The target is a bacterial YraN family protein.

Target sequence: MNSSKKVKKSFFKQIQGLNSLIFGKNSEDLALKWLEKNRFKIINRNYSCRFGELDIIAIKEDILHFIEVKASINYESEYRLDNKKMQKIIKTIQVFLQKNDDYANYAYCIDLISINNNKINFIENIYI

Starting minibinder sequence: MSEEILLKAARELAVSDELEKQGHRNVRRKLEKGKSREEVAEQLAEVARFRGRDPEEFFREVRQ

Predicted structure:
């Protein structure tokens, strides 16, 4: 394989990775702006532990919202969370609550923000 | 629709024991904060639709 062809493939993969990262940042910023406009108070972002990650943690009307943000780069709908992802989210929530006594007695829900072409679709409490 | 039906709908949607508990707490907290029963039902209908269920059929089953 000549070096010109190999460099071309690597560069293309790097561009795809960069675009995905940039798109993810823009999507999170759009979600945060939408949430603040809709009277959510942002508590934390990109919280993680060894069990998983929580994209956005917010409060509205004394309910704690754990919000997953999905950006559809390929315009496919990835709105549904599977059981494995849900279990990871729940375990991560429990770690957060254990470390943050102020929120231990809050009712909580898990929400979805999906973003398609810069349009926000918010579905509250997708895992009841 | 009654609060009892709303709580049952939340239970039917719940995917675990923990989320069933949180679903009940969530419904009650919304009603305490002044959301109407219709507003809470609409949100539960949105969840049912997200899961590929027809909301009218879902609530018909819940009322049984």
């Amino acid at each position: 394989m000549n070096s010109s062809k190999k460099v071309k493939k690597s560069f293309f993969k790097q561009i795809q990775g960069l675009n995905s990262l940039i798109f993810g940042k823009n999507s999170e910023d759009l979600a945060l702006k939408w949430l603040e406009k809709n009277r959510f108070k942002i508590i934390n972002r990109n919280y993680s532990c060894r069990f998983g990650e929580l994209d956005i943690i917010a409060i509205k009307e004394d309910i704690l919202h754990f919000i997953e943000v999905k950006a559809s780069i390929n315009y496919e709908s990835e709105y549904r969370l599977d059981n494995k992802k849900m279990q990871k989210i729940i375990k991560t929530i429990q770690v957060f609550l254990q470390k943050n006594d102020d929120y231990a007695n809050y009712a909580y829900c898990i929400d979805l923000i999906s973003i398609n072409n810069n349009k926000i679709n918010f579905i509250e409490n997708i895992y009841i | 629709m009654s609060e009892e039906i709303l709580l049952k709908a939340a239970r039917e949607l719940a995917v675990s024991d923990e989320l069933e508990k949180q679903g009940h707490r969530n419904v009650r907290r919304k009603l305490e904060k002044g959301k109407s029963r219709e507003e809470v039902a609409e949100q539960l209908a949105e969840v049912a639709r997200f899961r590929g269920r027809d909301p009218e059929e879902f609530f018909r089953e819940v009322r049984q």

Nothing here has been measured: all structures and effects on binding are computed predictions.

## E18→L and L19→I

In the binder's second helix, E18 hydrogen-bonds to target Y108, while L19 lies against target M86, I90, Y127 and I128. With both replaced, predicted affinity falls sharply. The mutant cannot be placed reliably on the target, perhaps because it loses a polar anchor and reshapes a hydrophobic one.

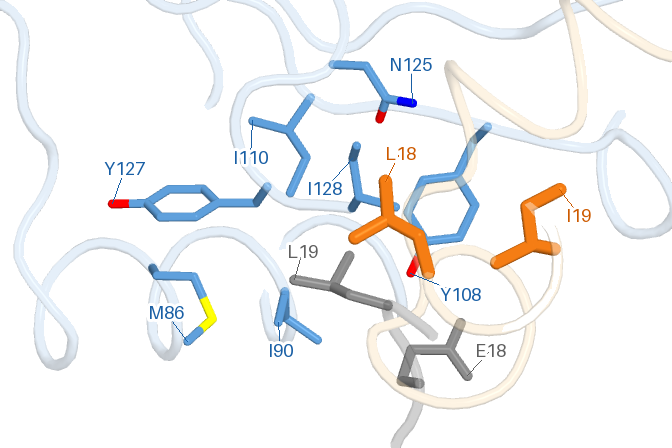
E18→L and L19→I overlaid on the earlier pose near target M86, I90 and Y108, with old side chains gray, new ones orange and target residues blue. The close-ups each come from a single predicted structure, whose polar contacts are dashed; the discussion ignores those that don't recur across predictions.

## R25→I and R51→E

Both binder arginines hydrogen-bond to the target backbone, R25 from the second helix to N105 and Y106, and R51 from the third to I126. Replacing them is computed to be highly unfavorable, and no dependable binding mode emerges. Neither new side chain can donate those bonds, which may explain the loss.

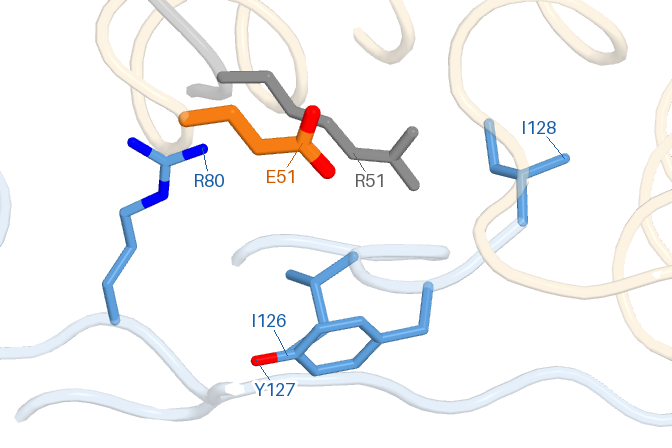
R51→E beside target R80, I126, Y127 and I128.

## L19→I and Q43→H

Binder L19 occupies the hydrophobic patch around target M86, and Q43, in the third helix, bonds to the backbone of target E124. The modelled interface deteriorates in this mutant. H43 preserves the bond, but I19 no longer reaches M86, and binder R29 loses its bond to the backbone of target D62. Isoleucine may fit the patch poorly, although its effect is not isolated.

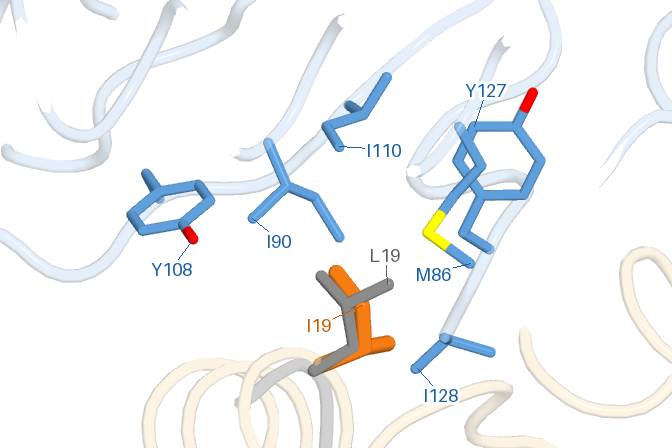
L19→I among target M86, I90, Y127 and I128.

## E18→F and R51→K

These substitutions replace the binder's hydrogen-bonding partners for target Y108 and the I126 backbone. Predicted affinity decreases greatly, leaving the binding orientation uncertain. Retaining a positive charge at position 51 is insufficient in this pairing, but either change could be responsible.

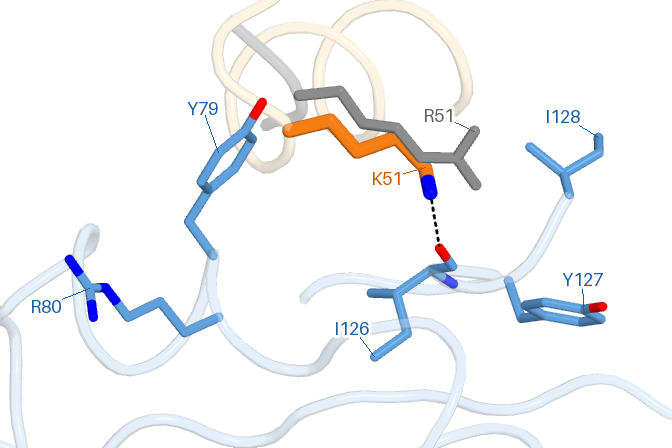
R51→K near target Y79, R80, I126 and I128.

## N26→R and R51→Q

Binder N26, in the second helix, only grazes target I63, Y108, C109 and N125, whereas R51 bonds to target I126. The pair is computed to be strongly unfavorable and yields no convincing complex. Arginine may crowd position 26, or glutamine may be too short to reach the target backbone.

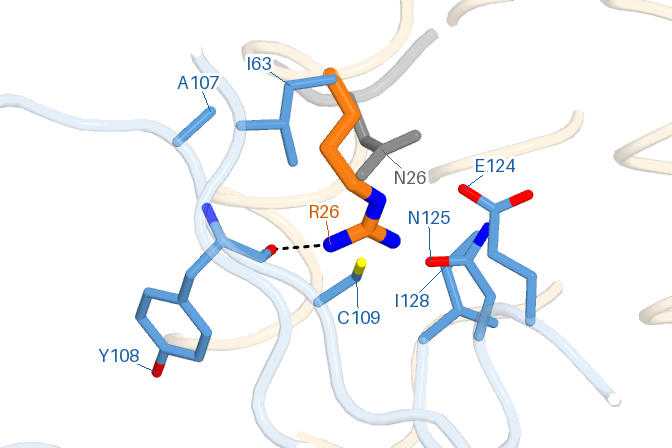
N26→R facing target I63, Y108, C109 and N125.

## K35→R

K35, in a binder loop, makes only glancing contact with target E61. With arginine there, predicted affinity rises, and the mutant replaces the starting sequence as the working design. R35 rests against E61 and forms a salt bridge with it, and binder K33 now touches E61 too. The longer side chain probably pairs with this acid well enough to offset the nearby positive charge of target K60.

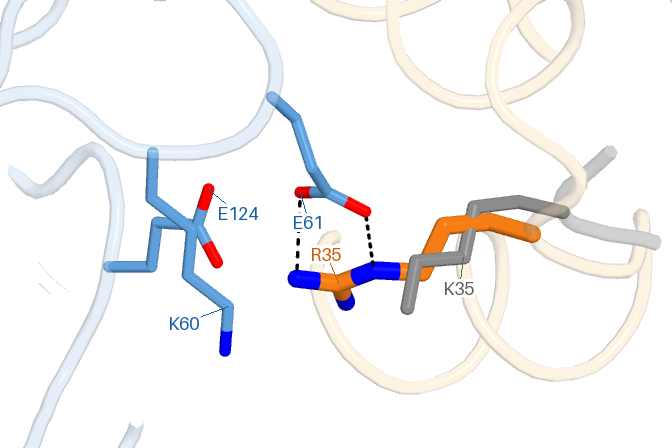
K35→R with target K60, E61 and E124.

## H24→L

H24 sits in the binder's second helix and has no persistent contact with the target. The modelled interface improves, so the substitution joins R35 in the working design. L24 does not engage the target either, leaving the gain unexplained by contacts; leucine's greater helix propensity is one possible cause.

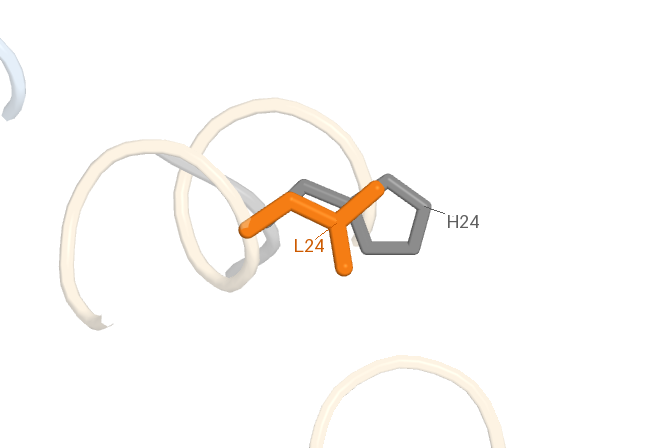
H24→L, with no target residue near enough to draw.

## R35→M

Methionine replaces the loop arginine that pairs with target E61. Predicted affinity falls steeply. M35 finds no lasting partner, and binder K33 stops packing against target E61 and D62. A long side chain without positive charge apparently cannot hold this acidic loop.

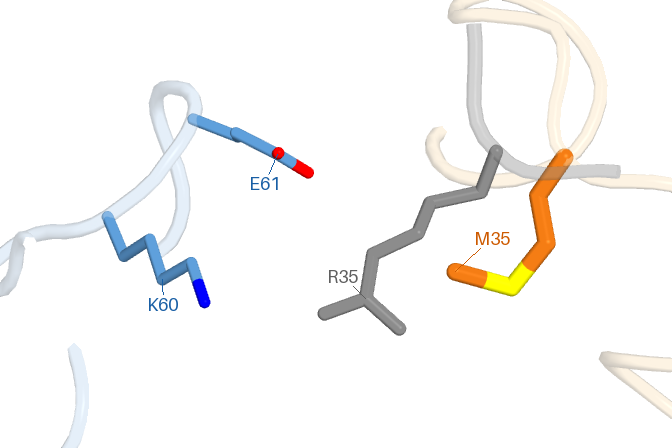
R35→M beside target K60 and E61.

## R29→F and F50→E

Binder R29, in the second helix, touches target D62 and I63 and bonds to the D62 backbone. F50, in the third, nestles among target E76, Y79, R80, L112, I123 and I126. The modelled interface deteriorates severely when both change. F29 keeps the packing without the bond, while E50 retains only I123 and I126. Placing a carboxylate in a largely hydrophobic site near E76 is a likely cost, though the lost bond may contribute.

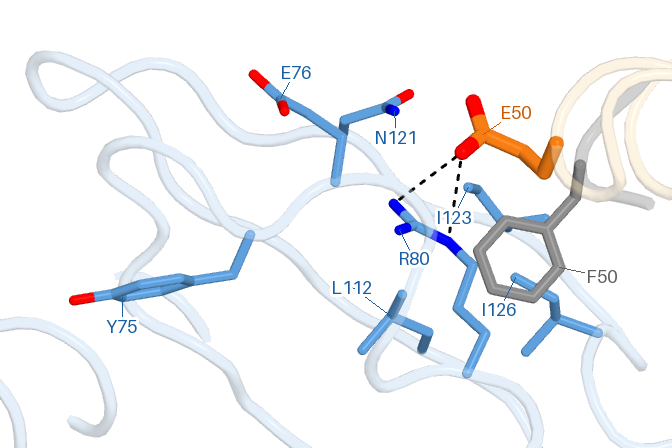
F50→E among target E76, R80, L112, I123 and I126.

## L13→F

L13, in the binder's first helix, leans on target I128. Enlarging it is computed to be unfavorable. F13 still touches I128, but the backbone hydrogen bond between binder V15 and that residue disappears, suggesting that the ring displaces the adjoining binder loop.

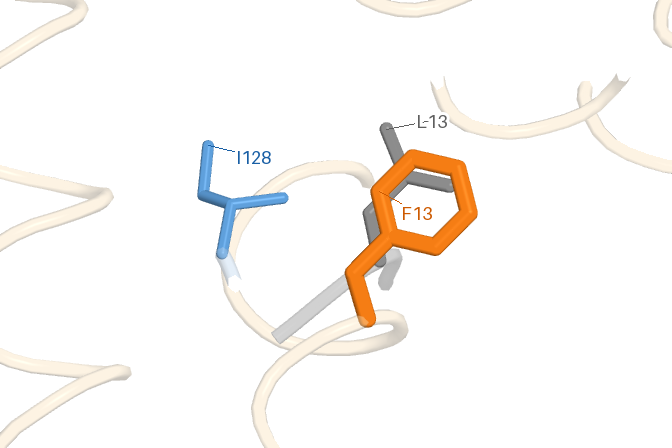
L13→F next to target I128.

## N26→A and F50→L

In the working design, N26 contacts target I63, and F50 fills the site around target Y79, I123 and I126. Predicted affinity increases with the two smaller residues, and both are carried forward. A26 only brushes the target, while L50 keeps E76, Y79, I123 and I126 but gives up R80 and L112.

Elsewhere, binder V15 reaches target L81, and binder R49 forms a salt bridge with target E76, although binder E46 also approaches that acid. L13 loosens its contact with target I128, and R29 loses its bond to target D62. The binder may be settling into a better overall fit, but neither substitution can be credited alone.

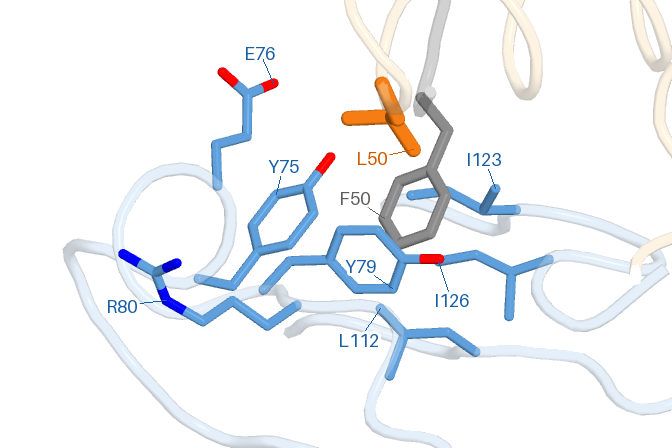
F50→L among target E76, Y79, I123 and I126.

## L50→Y

Tyrosine replaces the leucine lying against target E76, Y79, I123 and I126. Predicted affinity decreases. Y50 bonds to the Y79 backbone and reaches target L112, yet the salt bridge from binder R49 to E76 is lost. The larger ring may hold the third helix away from that acid.

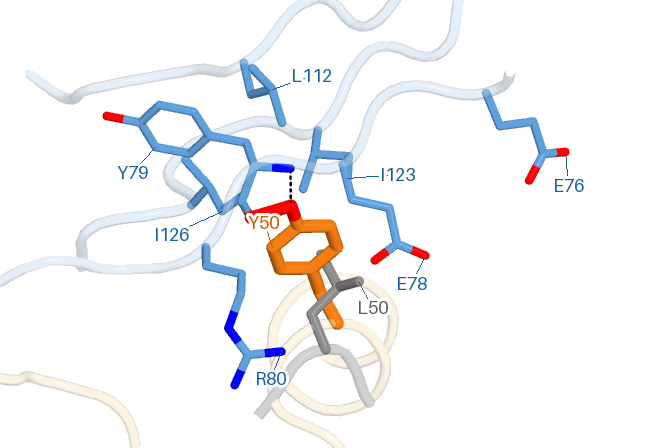
L50→Y near target E76, Y79, L112 and I126.

## L19→F and Q22→Y

Binder L19 covers the patch around target M86 and I90, and Q22, a helical turn away, bonds to the backbone of target Y108. Introducing both aromatics is computed to be very unfavorable. F19 adds contact with target I110, but Y22 touches Y108 without the bond, and binder R25 and R51 lose bonds to the backbone of target Y106 and I128, respectively. The added bulk plausibly pushes these polar partners apart.

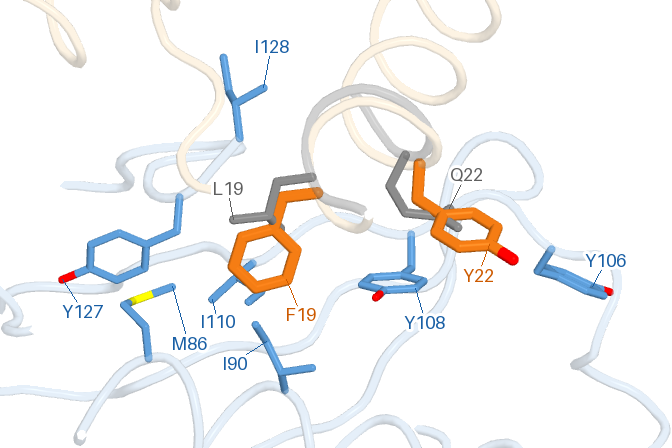
L19→F and Q22→Y against target M86, I90, Y108 and I110.

## E18→Y

Binder E18 engages the target through its hydrogen bond to Y108. With tyrosine in its place, the modelled interface deteriorates markedly. Y18 still bonds to Y108 and packs against it and target I90. However, binder Q22 loses its bond to Y108, R49 its salt bridge, and L50 its contact with target I126. Accommodating the ring seems to disturb the wider interface.

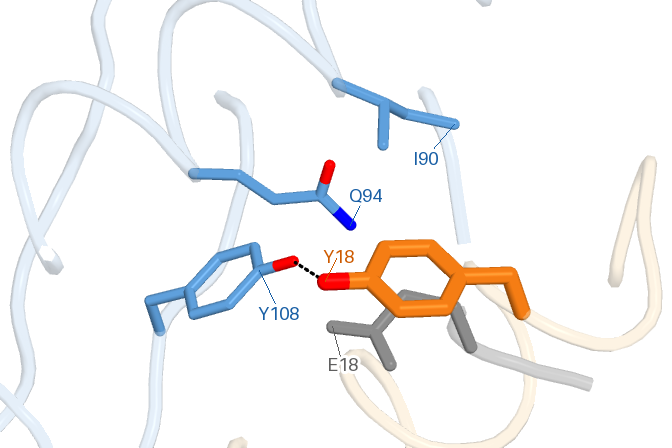
E18→Y beside target I90, Q94 and Y108.

## R35→F

In the working design, R35 forms salt bridges with both target E61 and E124. Phenylalanine brings a large fall in predicted affinity. F35 scarcely reaches E61, and binder K30 slips off target I63. As with methionine, the missing charge is the likeliest cause.

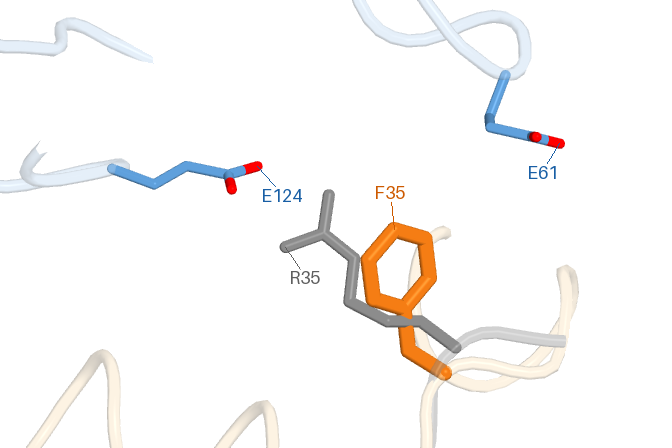
R35→F near target E61 and E124.

## L13→H and R29→P

Binder L13 now only skims target I128, while R29 rests on target I63. Predicted affinity decreases drastically on replacing them, and the mutant has no well-defined position on the target. Proline probably disrupts the second helix, though histidine may also play a part.

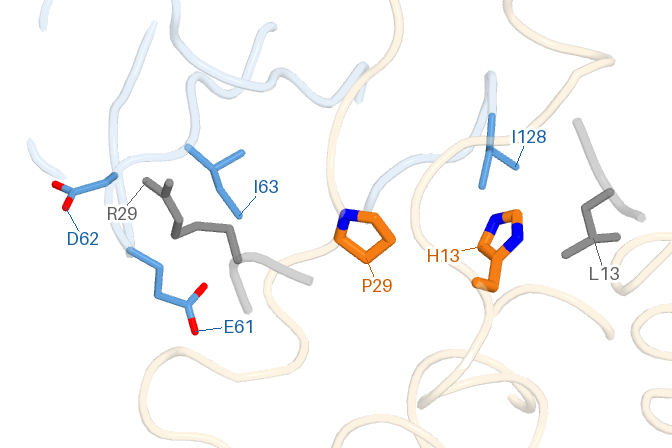
L13→H and R29→P overlaid on the earlier pose near target E61, D62, I63 and I128.

## What the predictions favor

The best design overall carries H24→L, N26→A, K35→R and F50→L. Its interface is modelled with confidence, and its predicted affinity is far above that of the starting design.

Final sequence: MSEEILLKAARELAVSDELEKQGLRAVRRKLEKGRSREEVAEQLAEVARLRGRDPEEFFREVRQ

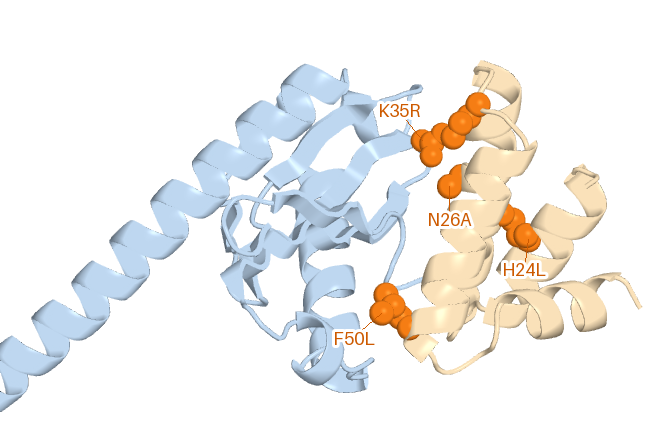
The final complex, with the target pale blue, the binder pale orange and the substituted side chains as orange spheres.

The predictions favor moderately sized hydrophobic side chains at two sites: binder V15 and L19 on the patch formed by target L81, M86, I90, Y127 and I128, and binder L50 against target Y79, I123 and I126. Leucine at 50 is favored together with alanine at 26, and leucine at 24 helps without direct contact.

Around these sites, the modelled interface relies on hydrogen bonds from binder E18 and Q22 to target Y108, from R25 to the target backbone at N105 and Y106, and from R51 to that at I126 and I128. Binder Q43 bonds to target E124, and the V15 backbone pairs with target I128. The target's acidic E61, D62 and E124 are met by binder K30, K33 and R35, with arginine the best residue tried at 35.

The predictions argue against uncharged hydrophobic residues at 35 and against the aromatics tried singly at 13, 18 and 50, which cost polar contacts elsewhere. On the weaker evidence of paired substitutions, they also discourage replacing L19, Q22, R25 or R51, placing an acid at 50, and putting proline in the second helix.